# Side-chain substitutions in a minibinder against a prepilin-type processing-associated H-X9-DG protein

The target, a prepilin-type processing-associated H-X9-DG protein from Nitrobacteraceae, or possibly one domain of it, had the sequence: MSALMTKPVAAPTAIAVSEHLDRLELTMEGQRLELSAGRLRAACKCAHCLRARIDGVFPAQFDGIAITTVAPIGGYAVNIGFSDGHVRGIYPWAYLLQLSAA

The starting minibinder, of 73 residues, had the sequence: SIDEMFFSMMEELEGLSKKDKKIVLKEYFEKLKLLVEIDEDMKKEILELAKGDDDEEIDKFEDLLFLIMDENR

Here is the predicted structure of the unmutated complex.
């Protein structure tokens, strides 16, 4: 069982969107990390995306996706919006670290 | 189990108004607090969202509960 939500993970010391809006750039726990917008969009766990996965209609990949917004939430996560109009994505710091290690 | 709770909440929320969703979400939050450790900052955010009435706050409340459940199932 993963306990990523119960482990304290420090907020990034740097967080930025790349020049072409196609990557999230992070410094987490002393490491420089990059996550593509497509990977982040494919990893969204909002209620709509979770339902789409259960119903078997969630896309396997997202081509041409850009990051349009990045807003910190409560010291534990970031809200990321995308060029397809999807704005519900919430990414706890631990989840971002998990995604980068995959 | 958390897995059963995840699917039960998804089915129970289907088709509800935002007002009725909030009632259901509060019930599941109380159950979830007994089963998993929730990040303290996240727990504080959820408590504040539970006080709110606008649609965006209710959507975020729903999304945070599913996020917690999915990470623990």
């Amino acid at each position: 069982m993963s306990a990523l939500m119960t482990k304290p993970v420090a907020a990034p010391t740097a967080i930025a969107v790349s020049e072409h809006l196609d990557r999230l750039e992070l410094t987490m726990e002393g490491q420089r990390l990059e996550l593509s917008a497509g990977r982040l969009r494919a990893a969204c766990k909002c209620a709509h995306c979770l339902r789409a996965r259960i119903d078997g209609v969630f896309p396997a990949q997202f081509d041409g996706i850009a990051i349009t917004t990045v807003a910190p939430i409560g010291g534990y996560a970031v809200n990321i919006g995308f060029s397809d109009g999807h704005v519900r994505g919430i990414y706890p710091w631990a989840y971002l670290l998990q995604l980068s290690a995959a | 189990s958390i897995d059963e709770m995840f699917f039960s909440m998804m089915e129970e929320l289907e088709g509800l108004s935002k007002k009725d969703k909030k009632i259901v979400l509060k019930e599941y939050f109380e159950k979830l607090k007994l089963l998993v450790e929730i990040d303290e900052d996240m727990k504080k955010e959820i408590l504040e969202l539970a006080k709110g009435d606008d649609d965006e706050e209710i959507d975020k409340f729903e999304d945070l509960l599913f996020l917690i459940m999915d990470e623990n199932r």

All structures and binding effects described here were predicted by a model, and experiments might show otherwise.

The site combined hydrophobic surfaces with basic side chains. Binder helix 1 laid F6, F7 and M10 against the target helix bearing L50, R51 and I54, while binder helix 3 met target M5 and Y76. Binder helix 4 ran across target C46, A47, I90 and P92. Salt bridges joined binder E14 to target R51, binder E62 and D63 to target R88, and binder D70 to target K45. Each mutant was built from and compared with the incumbent, the best design up to that point.

## 1. S8E and E71Q

The S8E/E71Q mutant looked like a worse binder than the incumbent in the prediction. Binder position 8 made no lasting contact in either form. In helix 4, E71 had rested against target M5, whereas Q71 only grazed target P92, and binder E62 lost its salt bridge to target R88. Neither substitution was tested alone.

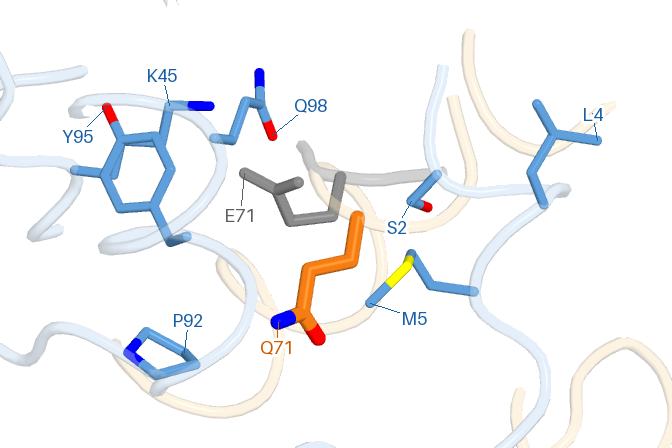
E71Q near target M5, K45, P92 and Y95, with the old side chain in gray, the new one in orange and target residues in blue. Dashes in these pictures mark polar contacts in a single prediction; the text counts only contacts that most of the models share.

## 2. E14Y and L67V

Once E14Y and L67V were introduced, predicted binding weakened. The loop tyrosine still lay against target R51 but, being uncharged, could not keep the salt bridge. In helix 4, valine retained target P92 and exchanged target K45 for I90. The binder also shifted on the target, and either substitution could have been responsible.

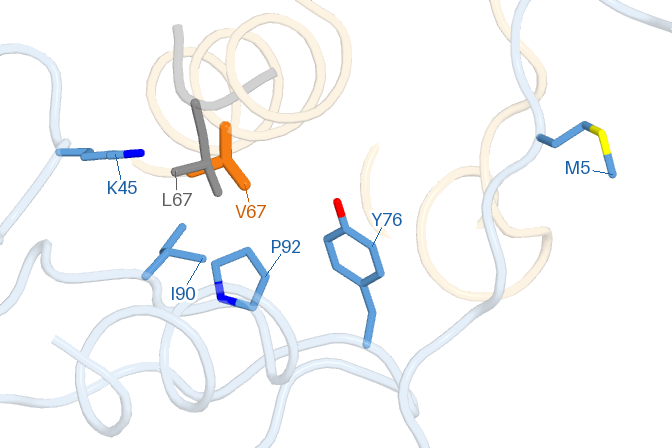
L67V with target M5, K45, Y76, I90 and P92.

## 3. E62R

With E62R, the binder was predicted to underperform the incumbent by a wide margin. E62, in helix 4, had touched target A47 and paired with target R88, but the mutant could not be placed reliably on the target. Repulsion between the new arginine and target R88 was a plausible cause.

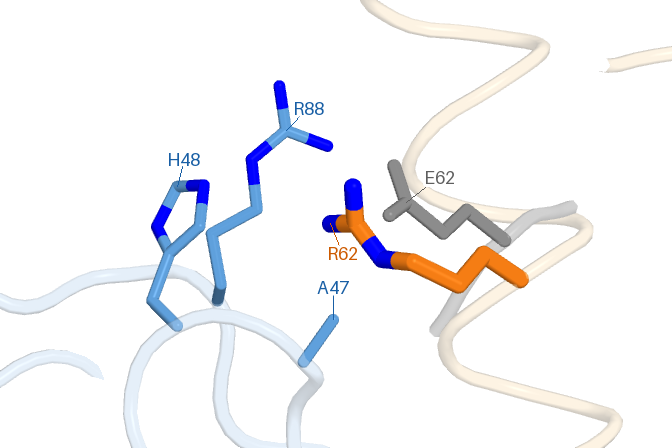
E62R with target A47, H48 and R88.

## 4. E11Q

The E11Q mutant looked like neither a better nor a worse binder in the model. This helix 1 position held no persistent target contact as glutamate or glutamine, which probably explained why its charge mattered little. The substitution was not kept.

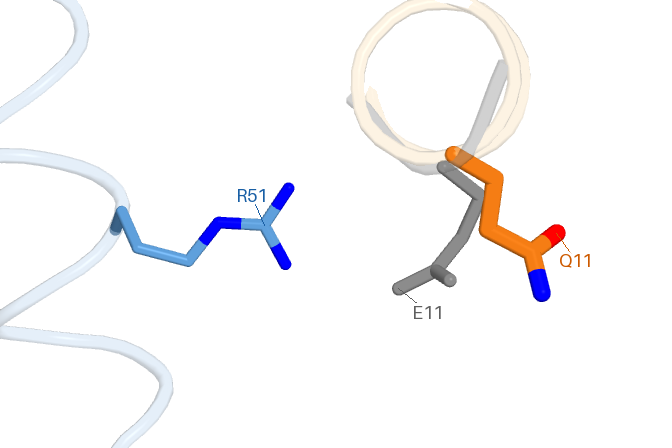
E11Q with target R51.

## 5. F66V

Once F66V was introduced, the design became a weaker binder by prediction. Valine in helix 4 still reached target A47 and L50. However, binder M10 lost target L50 and I54, and binder E14 lost its salt bridge to target R51, suggesting an indirect cost through the seating of helix 1.

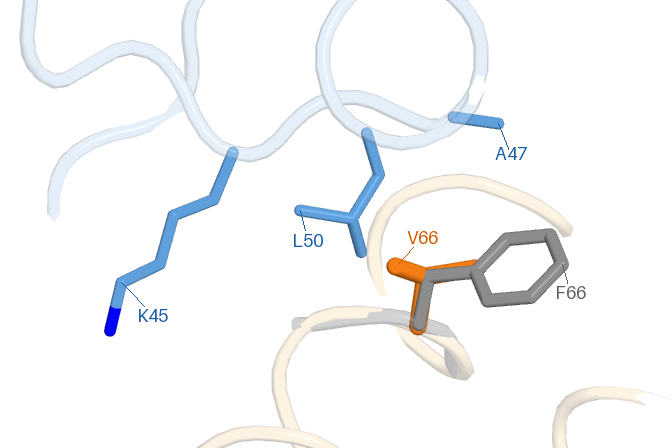
F66V with target K45, A47 and L50.

## 6. L67V

Assessed alone, L67V was predicted to underperform the incumbent. The shorter side chain again exchanged target K45 for I90, while binder F7 lost target I54 and binder K18 approached the like charge of target R88. Valine probably lacked the reach needed here, and it was unfavorable even without E14Y.

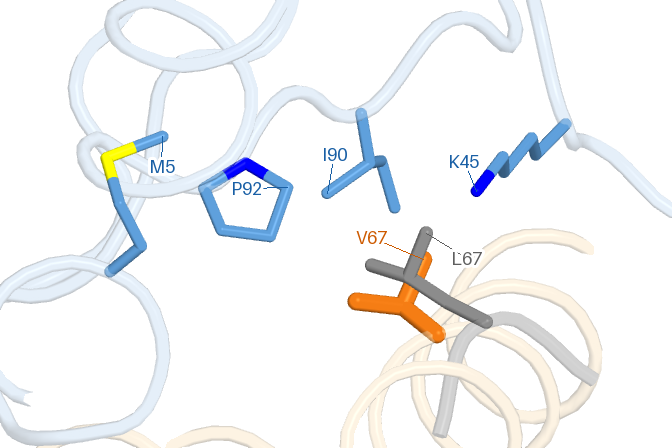
L67V with target M5, K45, I90 and P92.

## 7. K60R

The K60R mutant looked like a better binder than the incumbent in the prediction. Lysine in helix 4 had only brushed target I90, whereas arginine lay against both I73 and I90 of the target. Since the charge was unchanged, the gain probably came from the longer side chain and its broad, flat end. K60R was carried forward.

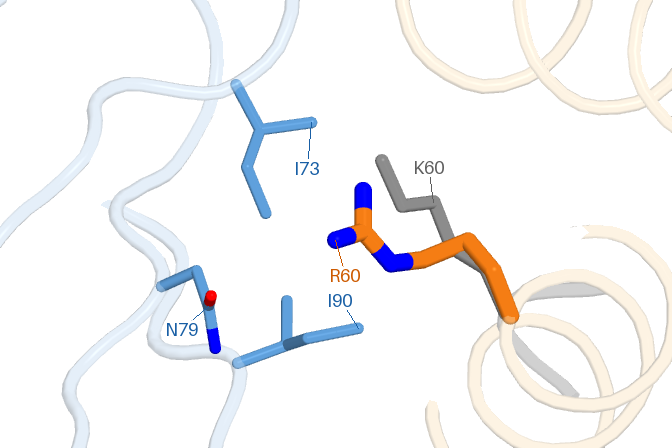
K60R with target I73, N79 and I90.

## 8. E71M

Once E71M was introduced, predicted binding tightened. Near the end of helix 4, glutamate had contacted target M5. Methionine instead settled against target L4, K45 and Y95, with a backbone hydrogen bond to target S2, and binder M10 gained a backbone hydrogen bond to target R51. A flexible, nonpolar side chain apparently suited these aliphatic and aromatic surfaces. E71M joined K60R in the incumbent.

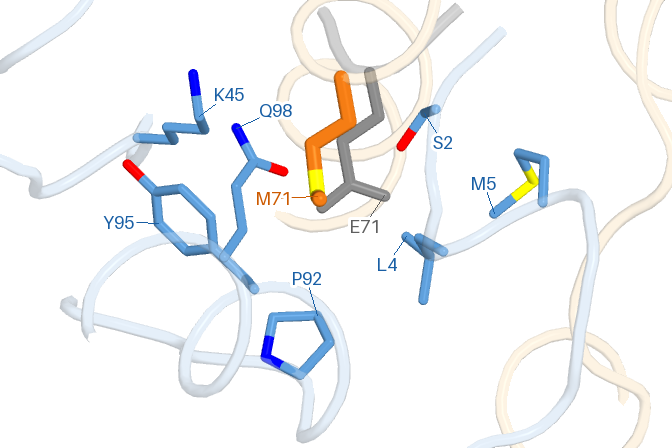
E71M with target S2, L4, M5, K45 and Y95.

## 9. L64Q

With L64Q, the binder was predicted to perform like the incumbent, and leucine was retained. Glutamine in helix 4 kept contact with target I90 and replaced nonpolar contact with target Y76 by a hydrogen bond. Binder E45 lost its own hydrogen bond to that tyrosine, while binder R60 gained one to target N79. These changes may have offset each other.

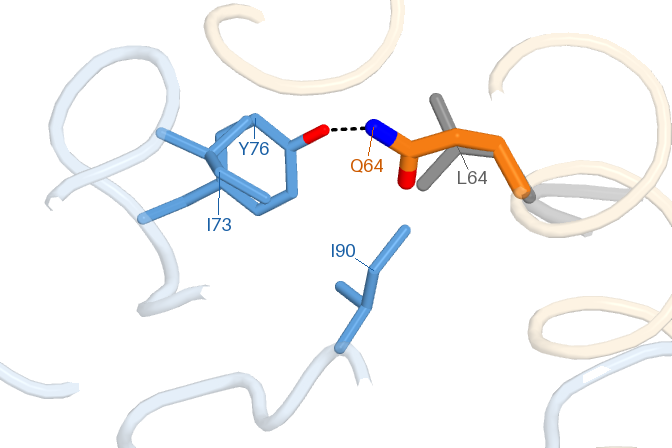
L64Q with target I73, Y76 and I90.

## 10. D63E

The D63E mutant looked like a far worse binder in the model. Glutamate in helix 4 preserved the contact with target C46, the hydrogen bond to the target A47 backbone and the salt bridge to target R88. Elsewhere, binder F6 lost target I54, binder L67 lost target K45, and binder M10 lost its hydrogen bond. The extra methylene may have displaced the binder, although the local contacts did not explain so large a penalty.

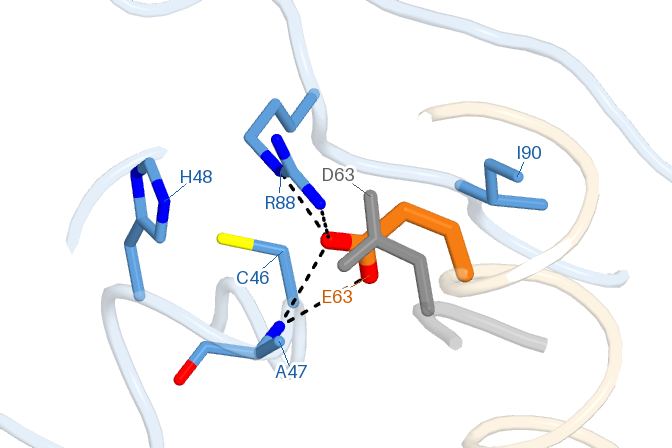
D63E with target C46, A47 and R88.

## 11. E45D and F66A

Once E45D and F66A were introduced, the design became a tighter binder by prediction, and both were carried forward. Aspartate in helix 3 stayed against target Y76 and kept the hydrogen bond to it. Alanine in helix 4 retained target A47 but gave up target L50. The contacts did not explain the gain, and neither substitution was isolated. Alanine favors helices more than valine does, which might account for the contrast with F66V.

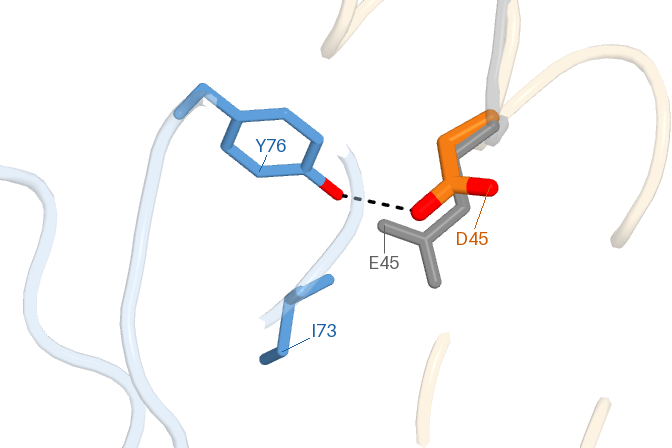
E45D with target I73 and Y76.

## 12. D41L and E62M

With D41L and E62M, the binder was predicted to underperform the incumbent. Position 41 in helix 3 still met target Y76, and position 62 in helix 4 still met target A47, so the nonpolar replacements found no new partners. In helix 1, F6 gained target A47 and R51 while M10 lost target L50 and R51. The cost could not be assigned to either substitution.

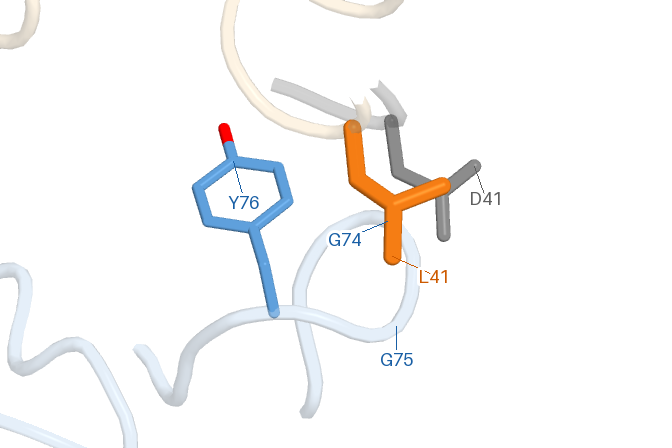
D41L with target G74, G75 and Y76.

## 13. D39N and D63P

The D39N/D63P mutant looked like a far worse binder in the prediction, which yielded no dependable arrangement of the complex. Binder D39, in a loop, had only skimmed target Y76, whereas D63 had engaged target C46, A47 and R88. Proline removes that carboxylate and tends to disrupt helices, making D63P the likelier cause, though it was not tested alone.

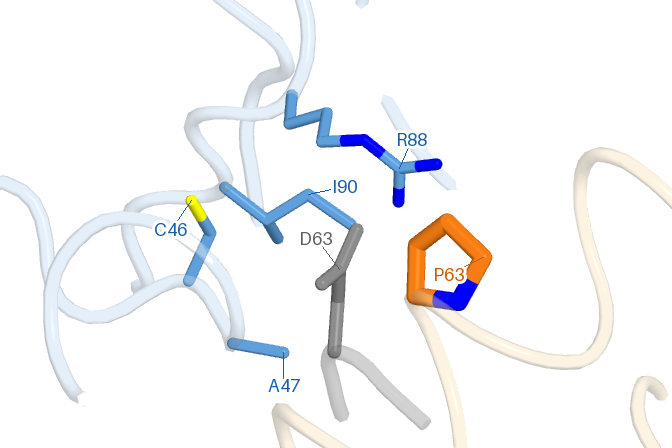
D63P with target C46, A47, R88 and I90.

## 14. D41H and D45G

Once D41H and D45G were introduced, predicted binding became neither tighter nor weaker, and the incumbent stood. In helix 3, histidine maintained the contact with target Y76, while glycine lost the hydrogen bond and scarcely reached that residue. The bond therefore seemed dispensable, unless histidine compensated for it.

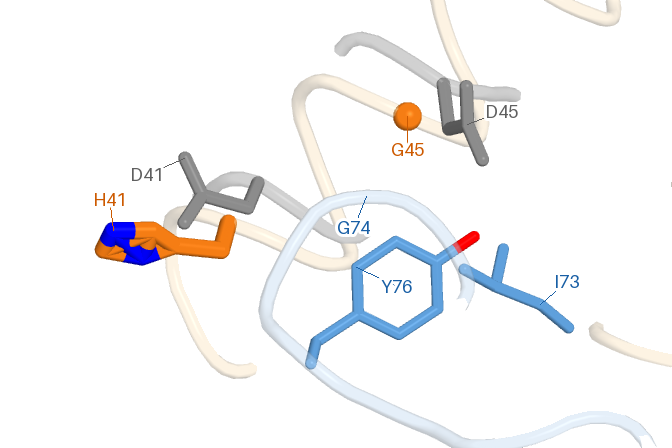
D41H and D45G with target I73, G74 and Y76.

## 15. D39E

With D39E, the binder was expected to perform like the incumbent, and the substitution was not kept. Either acid at this loop position made only glancing contact with target Y76. Binder D41 and D70 lost their close fit against target Y76 and K45, respectively, without evident cost.

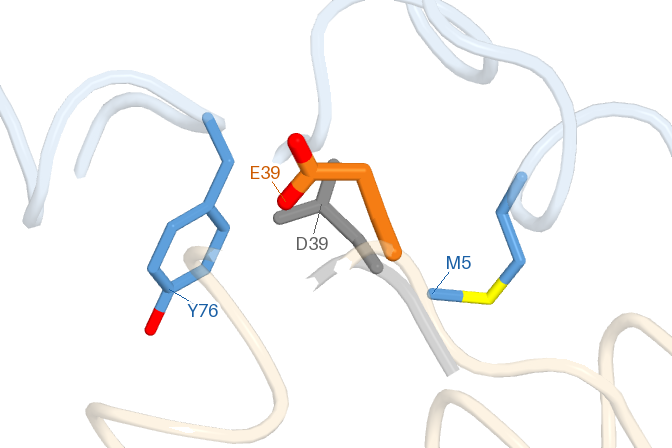
D39E with target M5 and Y76.

## 16. D45Q and L64M

The D45Q/L64M mutant looked like a worse binder in the model. Glutamine in helix 3 kept the hydrogen bond to target Y76 but no longer lay against it, and position 64 in helix 4 moved from target I90 to Y76. Because the tolerated L64Q had preserved contact with target I90, its loss was a possible cause, although the substitutions were not separated.

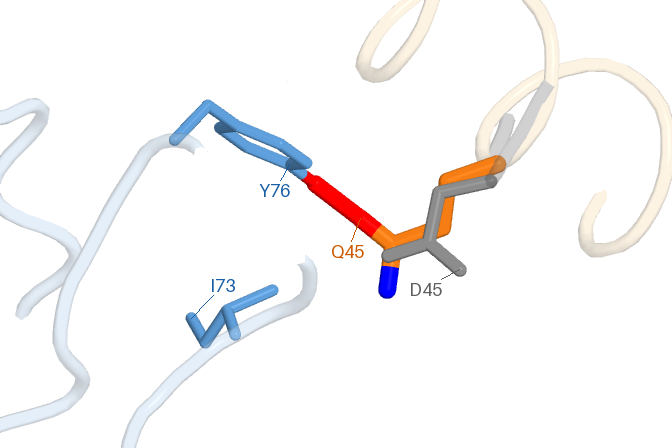
D45Q with target I73 and Y76.

## 17. L67F

Once L67F was introduced, predicted affinity stayed about the same, and leucine was retained. Phenylalanine in helix 4 kept target K45 and P92 and exchanged target I90 for Y95. Together with L67V, this suggested that the position needed a hydrophobic side chain long enough to reach target K45.

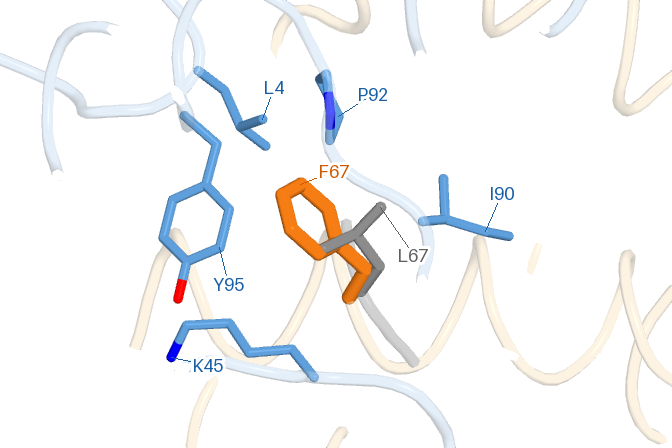
L67F with target K45, I90, P92 and Y95.

## 18. F6L

With F6L, the binder was predicted to underperform the incumbent. Phenylalanine in helix 1 had covered target L50 and I54, whereas leucine made no stable contact, and binder M10 also lost target I54. Hydrophobicity alone seemed insufficient without the reach and breadth of the ring.

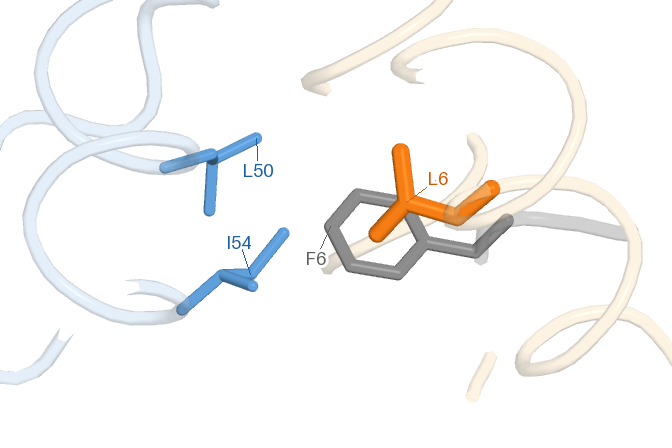
F6L with target L50 and I54.

## The final design and the preferences of the site

The best design carried E45D, K60R, F66A and E71M. Its interface was modelled with confidence, and it was predicted to bind far better than the starting design.

Its sequence was: SIDEMFFSMMEELEGLSKKDKKIVLKEYFEKLKLLVEIDEDMKKDILELAKGDDDEEIDRFEDLLALIMDMNR

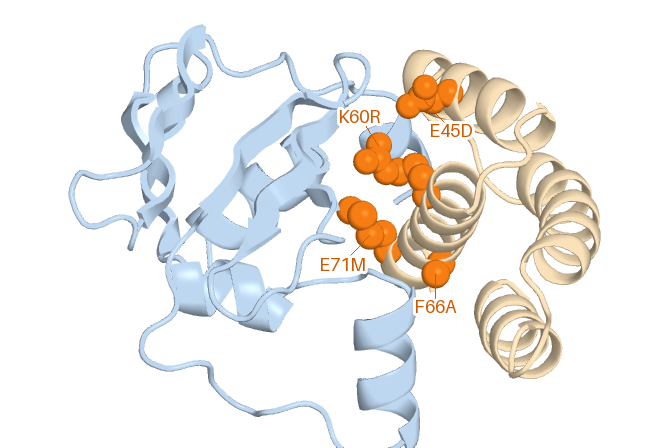
The final complex, with the target in pale blue, the binder in pale orange and side chains that differ from the start as orange spheres.

The predictions favored an interface carried by binder helix 4, with aspartate at position 63 engaging the target A47 backbone and target R88. Around it they favored arginine at 60 against target I73 and I90, leucine or phenylalanine at 67 against target K45 and P92, and methionine at 71 against target K45 and Y95. Binder position 64 accepted leucine or glutamine, and alanine at 66 was favored in combination with aspartate at 45.

On binder helix 1, phenylalanine was preferred at position 6, covering target L50 and I54 alongside binder M10. Binder E14, D59 and D70 paired with target R51, R88 and K45, respectively, although none was varied alone. Binder positions 39, 41 and 45, near target Y76, appeared more permissive. The predictions argued against valine at binder positions 66 or 67 and leucine at 6, and most strongly against arginine at 62 or replacing the aspartate at 63, even with glutamate.